# Mutating an antibody Fv against a Pseudomonas Tox-REase-7 domain

Our target was a Tox-REase-7 domain-containing protein from Pseudomonas, possibly just one domain of it: MKFDGIEDINGITLIDRKTALTTFDKQIQSVQRVSAALKQNPGVKAVFEFPNQKAADRATDILVEQNIRNISVRVAP

Our starting binder was this antibody Fv: VH: QVQLQQSGPELEKPGASVKISCKASGYIFTDHKMNWVKQSHGKSLEWIGLIDPESGSTSYNQKFRGKATLTVDKSSSTAYMDLLSLTSEDSAVYFCARSGKHTTELSYWGSGTPVTVSS VL: DIELTQSPAIMSASPGEKVTMTCSASSSVDDVHWYQQKSGTSPKRWIYDTDELGSGVPGRFSGSGSGNSYSLTISSVEAEDDATYYCQQSHKGITTFGSGTKVEIK

Co-folded model of the target and the binder:
């Protein structure tokens, strides 16, 4: 998974800009690999950015369903 | 595998109360909201309300305020709905249905609990 | 509360026909979700977020729409599509359902 930017707030935060997160198998597998990599790198955090609240809300629900707690979500129009 | 197992059919008299249960399994109970839906025989679905099991916070369809009360027991992963002061208009099938914390579709439904109110 | 009007209430179709049903909202909504219910069973999530197919839903189903006007289309109906379809909206956290479209396959 490619990341679109880095923020240096309390360590390294990787930013990935997405149009949407869906339940498509390859997308879920990619997100699960990111989550696993973050567990192995405690000083690194990840944030997924979405264009609107609807997309962010859907993404949050998908991450919860996958039991992924170490990736945060925000809106960035 | 997500399952919502509802309590069995109820037969009650007018003026009585009934408590319907919905036991959730196959997911973390506090990660999702629980909705309740009324279906009058063969007809429309009416949303009763929802409860967030994590906080206990509820939201009700105004039509059902004072009629329905939603609660949860986190230790048993069970949602409950109390229907008060039953009338024949309360005769219906009642479903519990899971939604996301931040999304609104009802992704999994219980099998339904028939309630019959007769004199 | 936002009223959802489904049309038609009942329709008949032969296998292979294209079927379109509508869900009209009394004011603008963000999305519509669709459920399939067969007689004697619980509703099943069919289409969510207007156009996303639920798990296991055949590709002959599609959803579209925006604002006040939404539709569900079956490109080529099959016998197993005999069911009632309900739309749902949840604008500002208040959920309402349409009255349903019963599809009868001959």
């Amino acid at each position: 998974m490619k990341f679109d930017g880095i923020e240096d707030i309390n360590g390294i935060t990787l930013i990935d800009r997405k149009t949407a997160l869906t339940t498509f198998d390859k997308q879920i597998q990619s997100v699960q690999r990111v989550s696993a990599a973050l567990k192995q790198n405690p000083g690194v955090k990840a944030v997924f950015e979405f264009p609107n609240q609807k997309a962010a809300d859907r993404a949050t629900d998908i991450l919860v369903e996958q039991n992924i707690r170490n990736i945060s979500v925000r809106v960035a129009p | 595998q997500v399952q919502l197992q509802q309590s069995g059919p109820e037969l009650e008299k007018p003026g009585a109360s009934v408590k319907i249960s919905c036991k959730a399994s196959g997911y973390i109970f506090t990660d999702h909201k629980m909705n309740w839906v009324k279906q009058s025989h063969g007809k429309s679905l009416e949303w009763i309300g929802l409860i967030d099991p994590e906080s206990g916070s509820t939201s009700y369809n105004q039509k059902f305020r004072g009629k329905a009360t939603l609660t949860v027991d986190k230790s048993s992963s069970t949602a409950y709905m109390d229907l008060l002061s039953l009338t024949s208009e309360d005769s219906a099938v009642y479903f519990c249905a899971r939604s996301g914390k931040h999304t609104t579709e009802l992704s999994y439904w219980g099998s339904g609990t028939p309630v019959t109110v007769s004199s | 509360d936002i009223e959802l009007t489904q049309s038609p209430a009942i329709m008949s179709a032969s296998p292979g026909e294209k079927v379109t049903m509508t869900c009209s909202a009394s004011s603008s909504v963000d999305d519509v979700h669709w459920y399939q219910q067969k007689s004697g069973t619980s509703p099943k999530r069919w289409i969510y977020d207007t156009d996303e197919l639920g798990s296991g839903v055949p590709g002959r189903f599609s959803g579209s729409g925006s604002g006040n006007s939404y539709s569900l289309t079956i490109s080529s109906v099959e016998a197993e599509d005999d069911a009632t379809y309900y739309c749902q909206q949840s604008h500002k956290g208040i959920t309402t359902f349409g009255s349903g479209t019963k599809v009868e396959i001959k």

HC and LC mark the binder's heavy and light chains, each numbered sequentially, and residues with neither label belong to the target. The site was mainly a helical face of mixed charge, with basic Lys54 and Arg58 and acidic Asp57, Asp61 and Glu65. Thr60 and Val64 lay among them, and loops supplied Thr22, Thr23 and Arg69.

A script chose the mutations, and each round was compared with the incumbent, the best design up to that point. Every structure and binding effect here was computed, so these are presumably sensible guesses, with no measurements behind them.

## Round 1: HC Thr103→Tyr

With HC Thr103→Tyr applied, predicted binding went down sharply. This CDR-H3 threonine had rested against Arg58 and Asp61 and hydrogen-bonded to the latter, whereas the variant could not be placed with confidence. Tyrosine also has a hydroxyl, but at the far end of a ring that was probably too large for the spot.

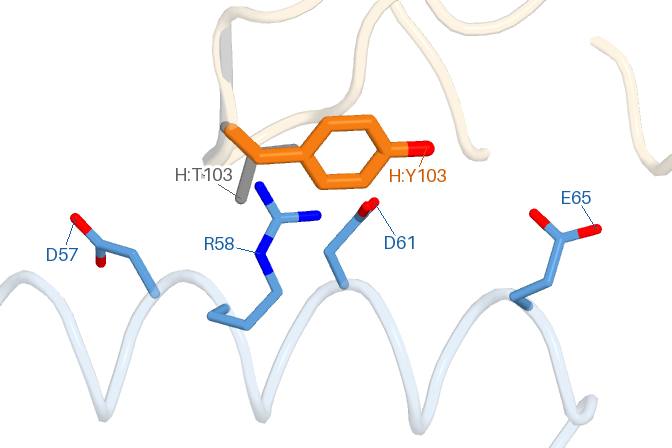
HC Thr103→Tyr is overlaid on the earlier pose near Asp57, Arg58, Asp61 and Glu65, with the old side chain gray, the new one orange and the target's residues blue. Dashes in these pictures mark polar contacts in a single prediction; the text follows the consensus of the predictions, so the two can differ.

## Round 2: HC His102→Phe

When HC His102→Phe was made, computed binding was comparable, and the incumbent stayed. Either ring lay against Asp57 and Thr60 from this CDR-H3 position, and neighbouring HC Thr103 now touched Asp57 too. Histidine's ring nitrogens apparently contributed little here.

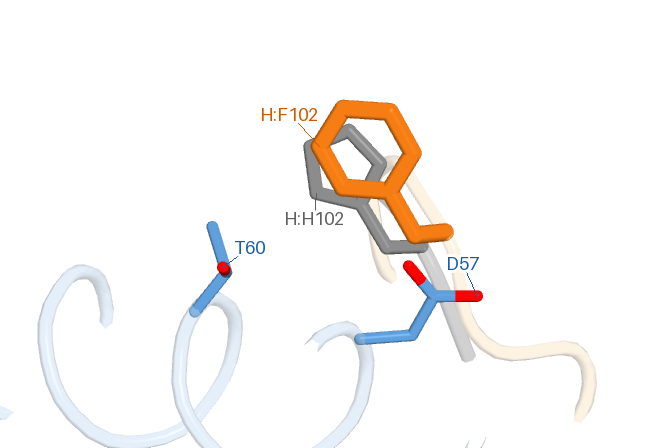
HC His102→Phe is shown beside Asp57 and Thr60.

## Round 3: HC Glu105→Asp

Carrying HC Glu105→Asp, the binder was predicted to attach more firmly, and it became the incumbent. Both acids formed a salt bridge from CDR-H3 to Arg58, so that contact alone did not explain the gain. Aspartate is one methylene shorter and may have held the charge in place with less flexibility to lose.

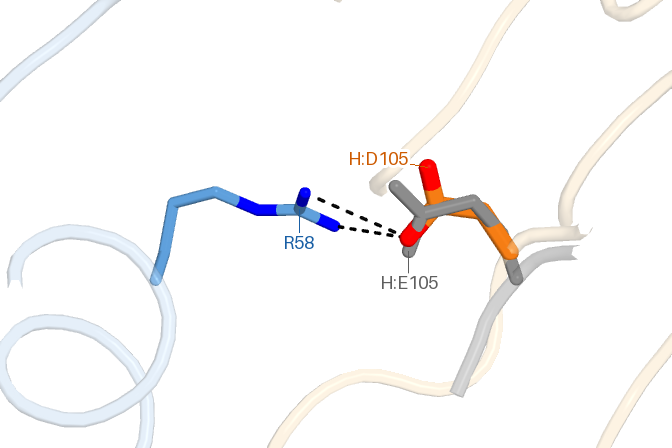
HC Glu105→Asp is shown with Arg58.

## Round 4: HC Gly100→Phe, LC Tyr48→Glu and LC Asp49→Asn

With HC Gly100→Phe, LC Tyr48→Glu and LC Asp49→Asn applied, modelled binding stayed about flat, and the set was dropped. In CDR-H3, glycine had only grazed Asp61, while phenylalanine leaned on Asp61 and Glu65. The framework residue LC Tyr48 had hydrogen-bonded to Thr23 and lain against Arg58; glutamate traded that for a salt bridge to Arg58. Next door in CDR-L2, LC Asn49 gave up aspartate's bridge to the same arginine.

Elsewhere, LC Arg45 swapped an unfavourable approach to Arg58 for pairing with Glu65. Gains and losses may have cancelled, with one acid standing in for another.

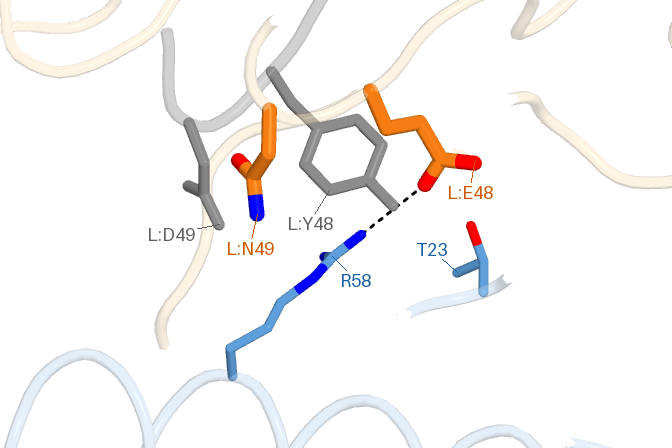
LC Tyr48→Glu and LC Asp49→Asn are shown with Thr23 and Arg58.

## Round 5: HC Asp31→Val and LC Glu52→Thr

When HC Asp31→Val and LC Glu52→Thr were made, predicted binding was far poorer. HC Asp31, in CDR-H1, had touched Val64 and paired with Arg69, while LC Glu52, in CDR-L2, merely brushed Thr22. No reliable complex emerged. Valine cannot form a salt bridge, which made it the likelier cause, though neither mutation was tried alone.

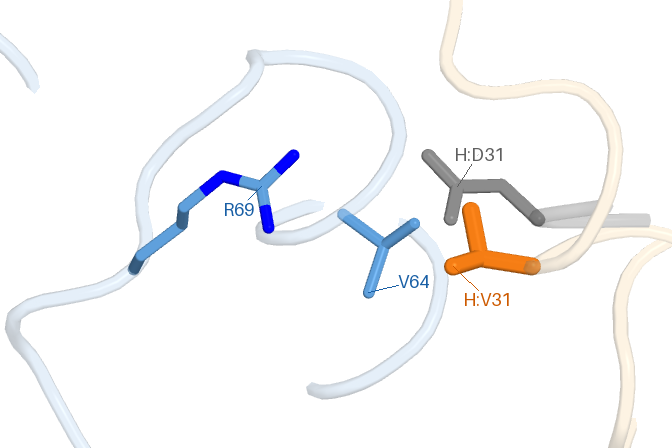
HC Asp31→Val is shown near Val64 and Arg69.

## Round 6: HC Asp31→Glu, HC Lys101→Thr and LC Asp49→Trp

Carrying HC Asp31→Glu, HC Lys101→Thr and LC Asp49→Trp, the binder was expected to hold much less firmly. Its position on the target became uncertain. Glutamate preserved the charge facing Arg69 but lengthened its reach, threonine removed a CDR-H3 positive charge near Asp61, and tryptophan put a bulky ring where an acid had met Arg58. Any of these could have contributed.

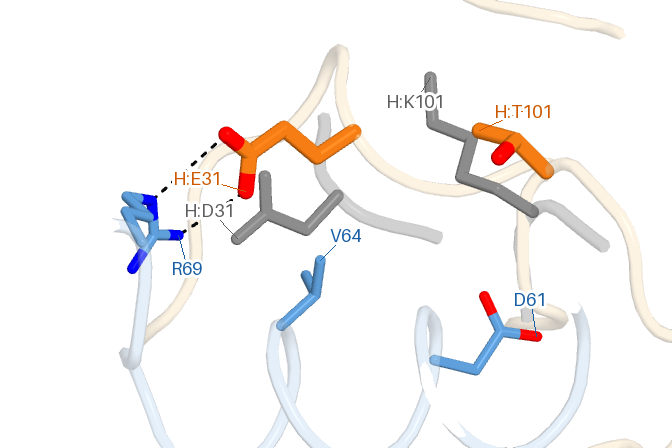
HC Asp31→Glu and HC Lys101→Thr are shown with Asp61, Val64 and Arg69.

## Round 7: HC His102→Lys, HC Thr103→Glu and LC Tyr48→Gln

With HC His102→Lys, HC Thr103→Glu and LC Tyr48→Gln applied, computed binding fell steeply. In the incumbent, both HC residues gripped Asp61 through backbone hydrogen bonds, reinforced by the threonine hydroxyl, while LC Tyr48 spanned Thr23 and Arg58. The variant had no dependable pose. A glutamate beside Asp61 would plausibly repel it, although the other mutations could share the blame.

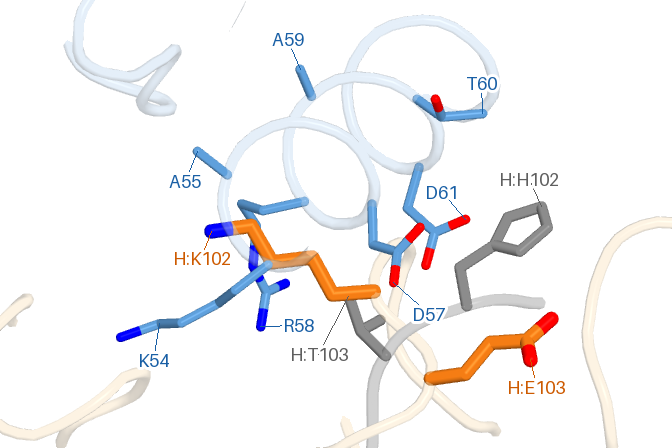
HC Thr103→Glu and HC His102→Lys are overlaid on the earlier pose, near Asp57, Arg58, Thr60 and Asp61.

## Round 8: HC Asp105→Trp

When HC Asp105→Trp was made, modelled binding was poorer. Tryptophan found a hydrophobic partner in Ile62 but gave up the salt bridge to Arg58. Around it, LC Tyr48 slipped off Arg58, and Glu65 changed partners from HC Arg98 to LC Arg45. The new nonpolar contact apparently did not repay those disruptions.

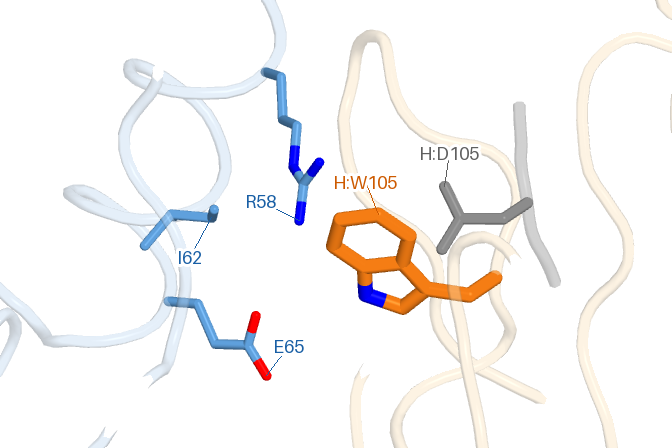
HC Asp105→Trp is shown among Arg58, Ile62 and Glu65.

## Round 9: HC Arg98→Asn and LC Asp31→Glu

Carrying HC Arg98→Asn and LC Asp31→Glu, the binder was predicted to attach far less firmly. HC Arg98, at the base of CDR-H3, had paired with Glu65, and LC Asp31, in CDR-L1, with Lys54. Afterwards the docking was too doubtful to read. Asparagine lacks arginine's charge and reach, and even the conservative lengthening of the acid may have mattered.

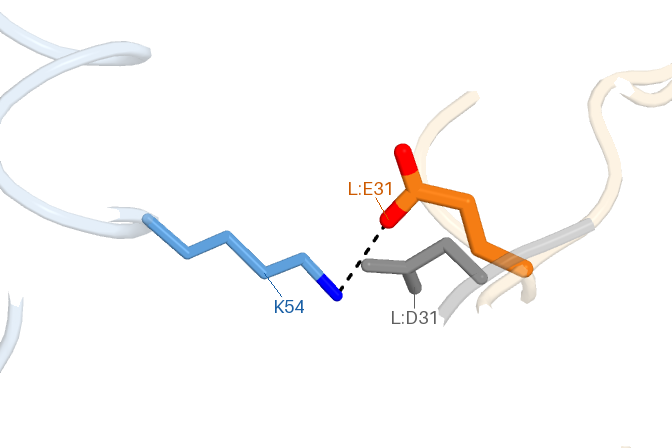
LC Asp31→Glu is shown with Lys54.

## Round 10: LC Tyr48→Trp

With LC Tyr48→Trp applied, predicted binding dropped a long way. Tyrosine had offered a hydroxyl to Thr23 and a ring to Arg58, while tryptophan yielded no trustworthy arrangement. Being aromatic was not enough. Since glutamate had been tolerated here within round 4's combination, the extra bulk seemed a better explanation than the missing hydroxyl alone.

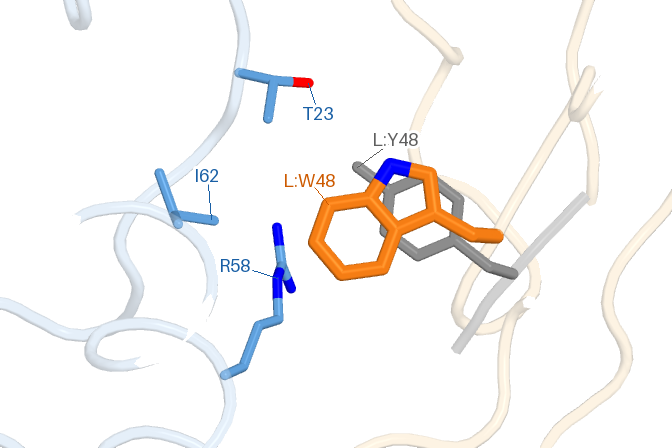
LC Tyr48→Trp is shown near Thr23, Arg58 and Ile62.

## Round 11: HC Gly100→Phe, HC Thr103→Leu and HC Asp105→Asn

When HC Gly100→Phe, HC Thr103→Leu and HC Asp105→Asn were made, expected binding was much poorer. The rebuilt CDR-H3 gave no convincing complex. Leucine removed the hydroxyl that had bonded to Asp61, and asparagine removed the charge that had paired with Arg58. These were the more natural suspects, since the phenylalanine had been accommodated in round 4, albeit in different company.

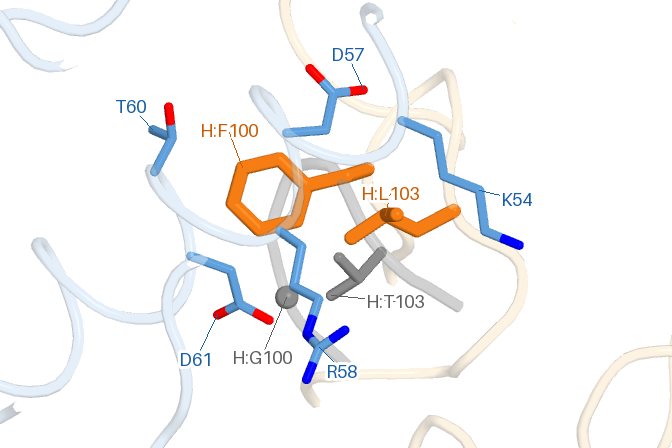
HC Thr103→Leu and HC Gly100→Phe are shown near Asp57, Arg58, Thr60 and Asp61.

## Round 12: HC Asp105→Lys

Carrying HC Asp105→Lys, the binder was computed to hold far less firmly. The salt bridge to Arg58 gave way to an uncertain pose, presumably because a positive charge now faced another. Among the single mutations at this position, the predictions thus ran from acids, through neutral tryptophan, down to lysine.

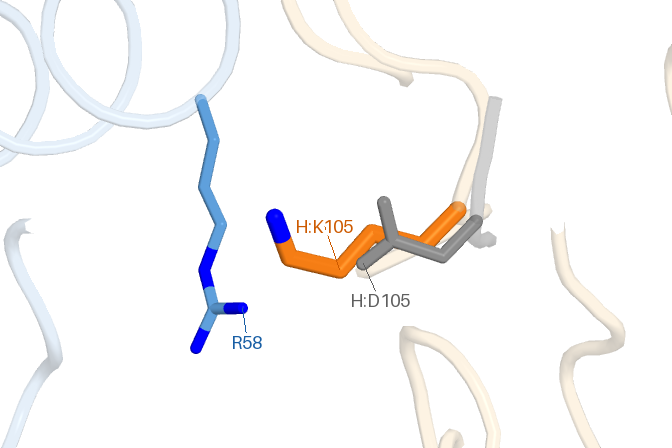
HC Asp105→Lys is shown with Arg58.

## Round 13: HC His32→Phe and HC His102→Arg

With HC His32→Phe and HC His102→Arg applied, predicted binding went up, giving a new incumbent. In CDR-H1, histidine had hardly reached Glu65, whereas phenylalanine settled against both Val64 and Glu65. HC Arg102 kept the backbone hydrogen bond to Asp61, lay along Asp57 and Thr60, and added a salt bridge to Asp57. Better nonpolar cover and a complementary charge both made chemical sense, but their shares could not be separated.

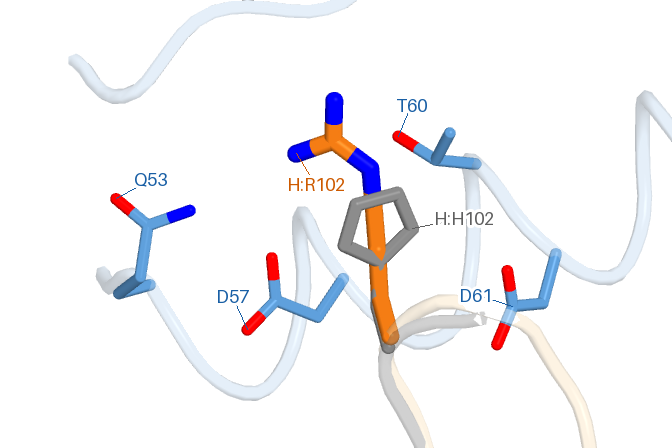
HC His102→Arg is shown with Gln53, Asp57, Thr60 and Asp61.

## Round 14: LC Asp49→Lys

When LC Asp49→Lys was made, modelled binding was far poorer. Aspartate had sat against Lys54 and bridged to Arg58, and with lysine no credible placement remained. Neutral asparagine had been tolerated when an acid arrived next door, but a positive charge was probably repelled by both basic neighbours.

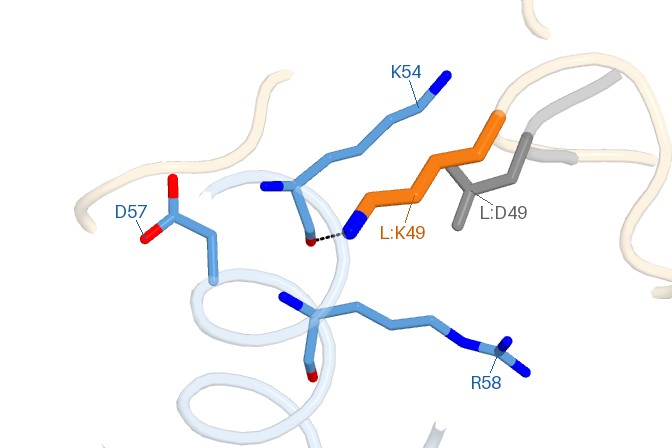
LC Asp49→Lys is shown near Lys54, Asp57 and Arg58.

## Round 15: HC Thr103→Asn, LC Tyr48→Trp and LC Asp49→Tyr

Carrying HC Thr103→Asn, LC Tyr48→Trp and LC Asp49→Tyr, the binder was expected to attach much less firmly. It adopted a different pose. HC Asn103 still hydrogen-bonded to Asp61 but lost threonine's backbone bond there and its contact with Arg58. LC Trp48 moved from Arg58 to Asp61, Ile62 and Glu65, while LC Tyr49 replaced the salt bridge with hydrogen bonds to Asp61 and the Arg58 backbone. A busy-looking interface, then, was no guarantee of a favourable prediction.

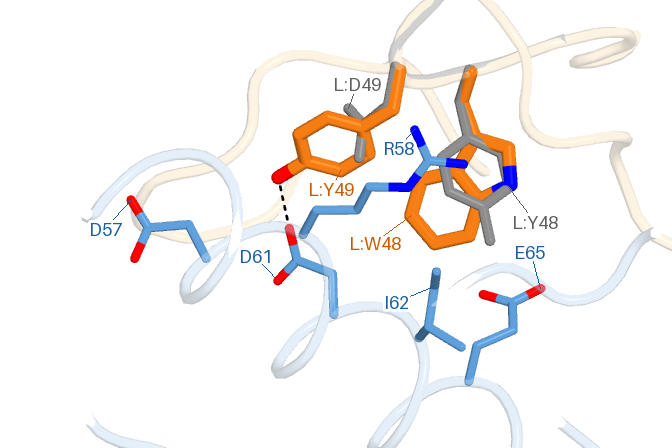
LC Tyr48→Trp and LC Asp49→Tyr are shown near Arg58, Asp61, Ile62 and Glu65, with the old binder overlaid on the new pose.

## Round 16: HC Lys101→Arg, LC Glu52→Ile and LC Gly54→Glu

With HC Lys101→Arg, LC Glu52→Ile and LC Gly54→Glu applied, computed binding rose, and this variant took over as the incumbent. HC Arg101 retained lysine's charge and its backbone hydrogen bond to Asp61. Neither CDR-L2 position had made steady contact, but now LC Ile52 nestled against Thr22 and LC Glu54 skimmed Thr23. HC Thr103 lost some packing against Asp61. Isoleucine suits threonine's methyl group and may have extended the interface, though no variant isolated it.

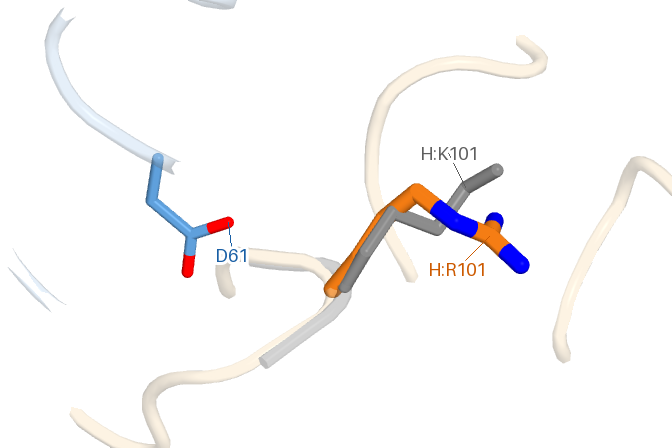
HC Lys101→Arg is shown with Asp61.

## Round 17: HC Phe32→Leu, LC Tyr48→Leu and LC Asp49→Val

When HC Phe32→Leu, LC Tyr48→Leu and LC Asp49→Val were made, predicted binding was much poorer. No pose could be trusted. These aliphatic side chains removed the ring over Val64 and Glu65, tyrosine's hydrogen bonds to Thr23 and a salt bridge to Arg58. Hydrophobicity was probably a poor substitute for that mix of shape and polarity.

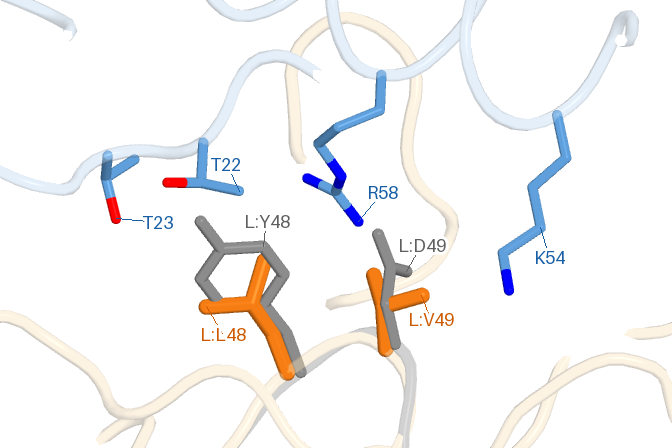
LC Tyr48→Leu and LC Asp49→Val are overlaid on the earlier pose, near Thr22, Thr23, Lys54 and Arg58.

## What the target wanted from a binder

The best design overall came from round 16: VH: QVQLQQSGPELEKPGASVKISCKASGYIFTDFKMNWVKQSHGKSLEWIGLIDPESGSTSYNQKFRGKATLTVDKSSSTAYMDLLSLTSEDSAVYFCARSGRRTTDLSYWGSGTPVTVSS VL: DIELTQSPAIMSASPGEKVTMTCSASSSVDDVHWYQQKSGTSPKRWIYDTDILESGVPGRFSGSGSGNSYSLTISSVEAEDDATYYCQQSHKGITTFGSGTKVEIK

It carried HC His32→Phe, HC Lys101→Arg, HC His102→Arg, HC Glu105→Asp, LC Glu52→Ile and LC Gly54→Glu. Its predicted binding was far better than the starting design's, although confidence in the modelled interface was only moderate.

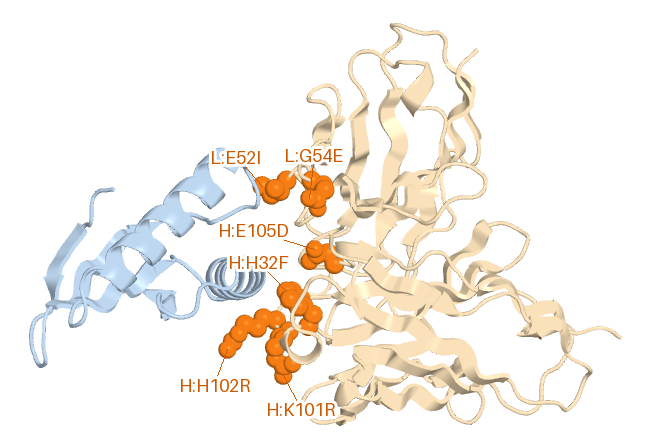
The whole final complex is shown with the target pale blue, the binder pale orange and the side chains that differ from the start as orange spheres.

The predictions favoured surrounding Arg58 with short acids at HC 105 and LC 49 and a tyrosine at LC 48, which also reached Thr23. They favoured holding Asp61 through the backbone of HC 101 to 103, with a small hydroxyl side chain at HC 103. Arginines at HC 101 and 102 suited this acidic stretch, although the salt bridge to Asp57 did not persist in the final model.

Further out, the favoured designs kept HC Asp31 for Arg69, LC Asp31 for Lys54 and HC Arg98 for Glu65, and added nonpolar contact from HC Phe32 and LC Ile52. The evidence for these came only from combined mutations.

The clearest things to avoid were lysine at HC 105 or LC 49 and oversized rings at HC 103, HC 105 or LC 48. Overall, the predictions favoured matching each charge on this helix, keeping the centre compact and adding hydrophobic contact at the rim.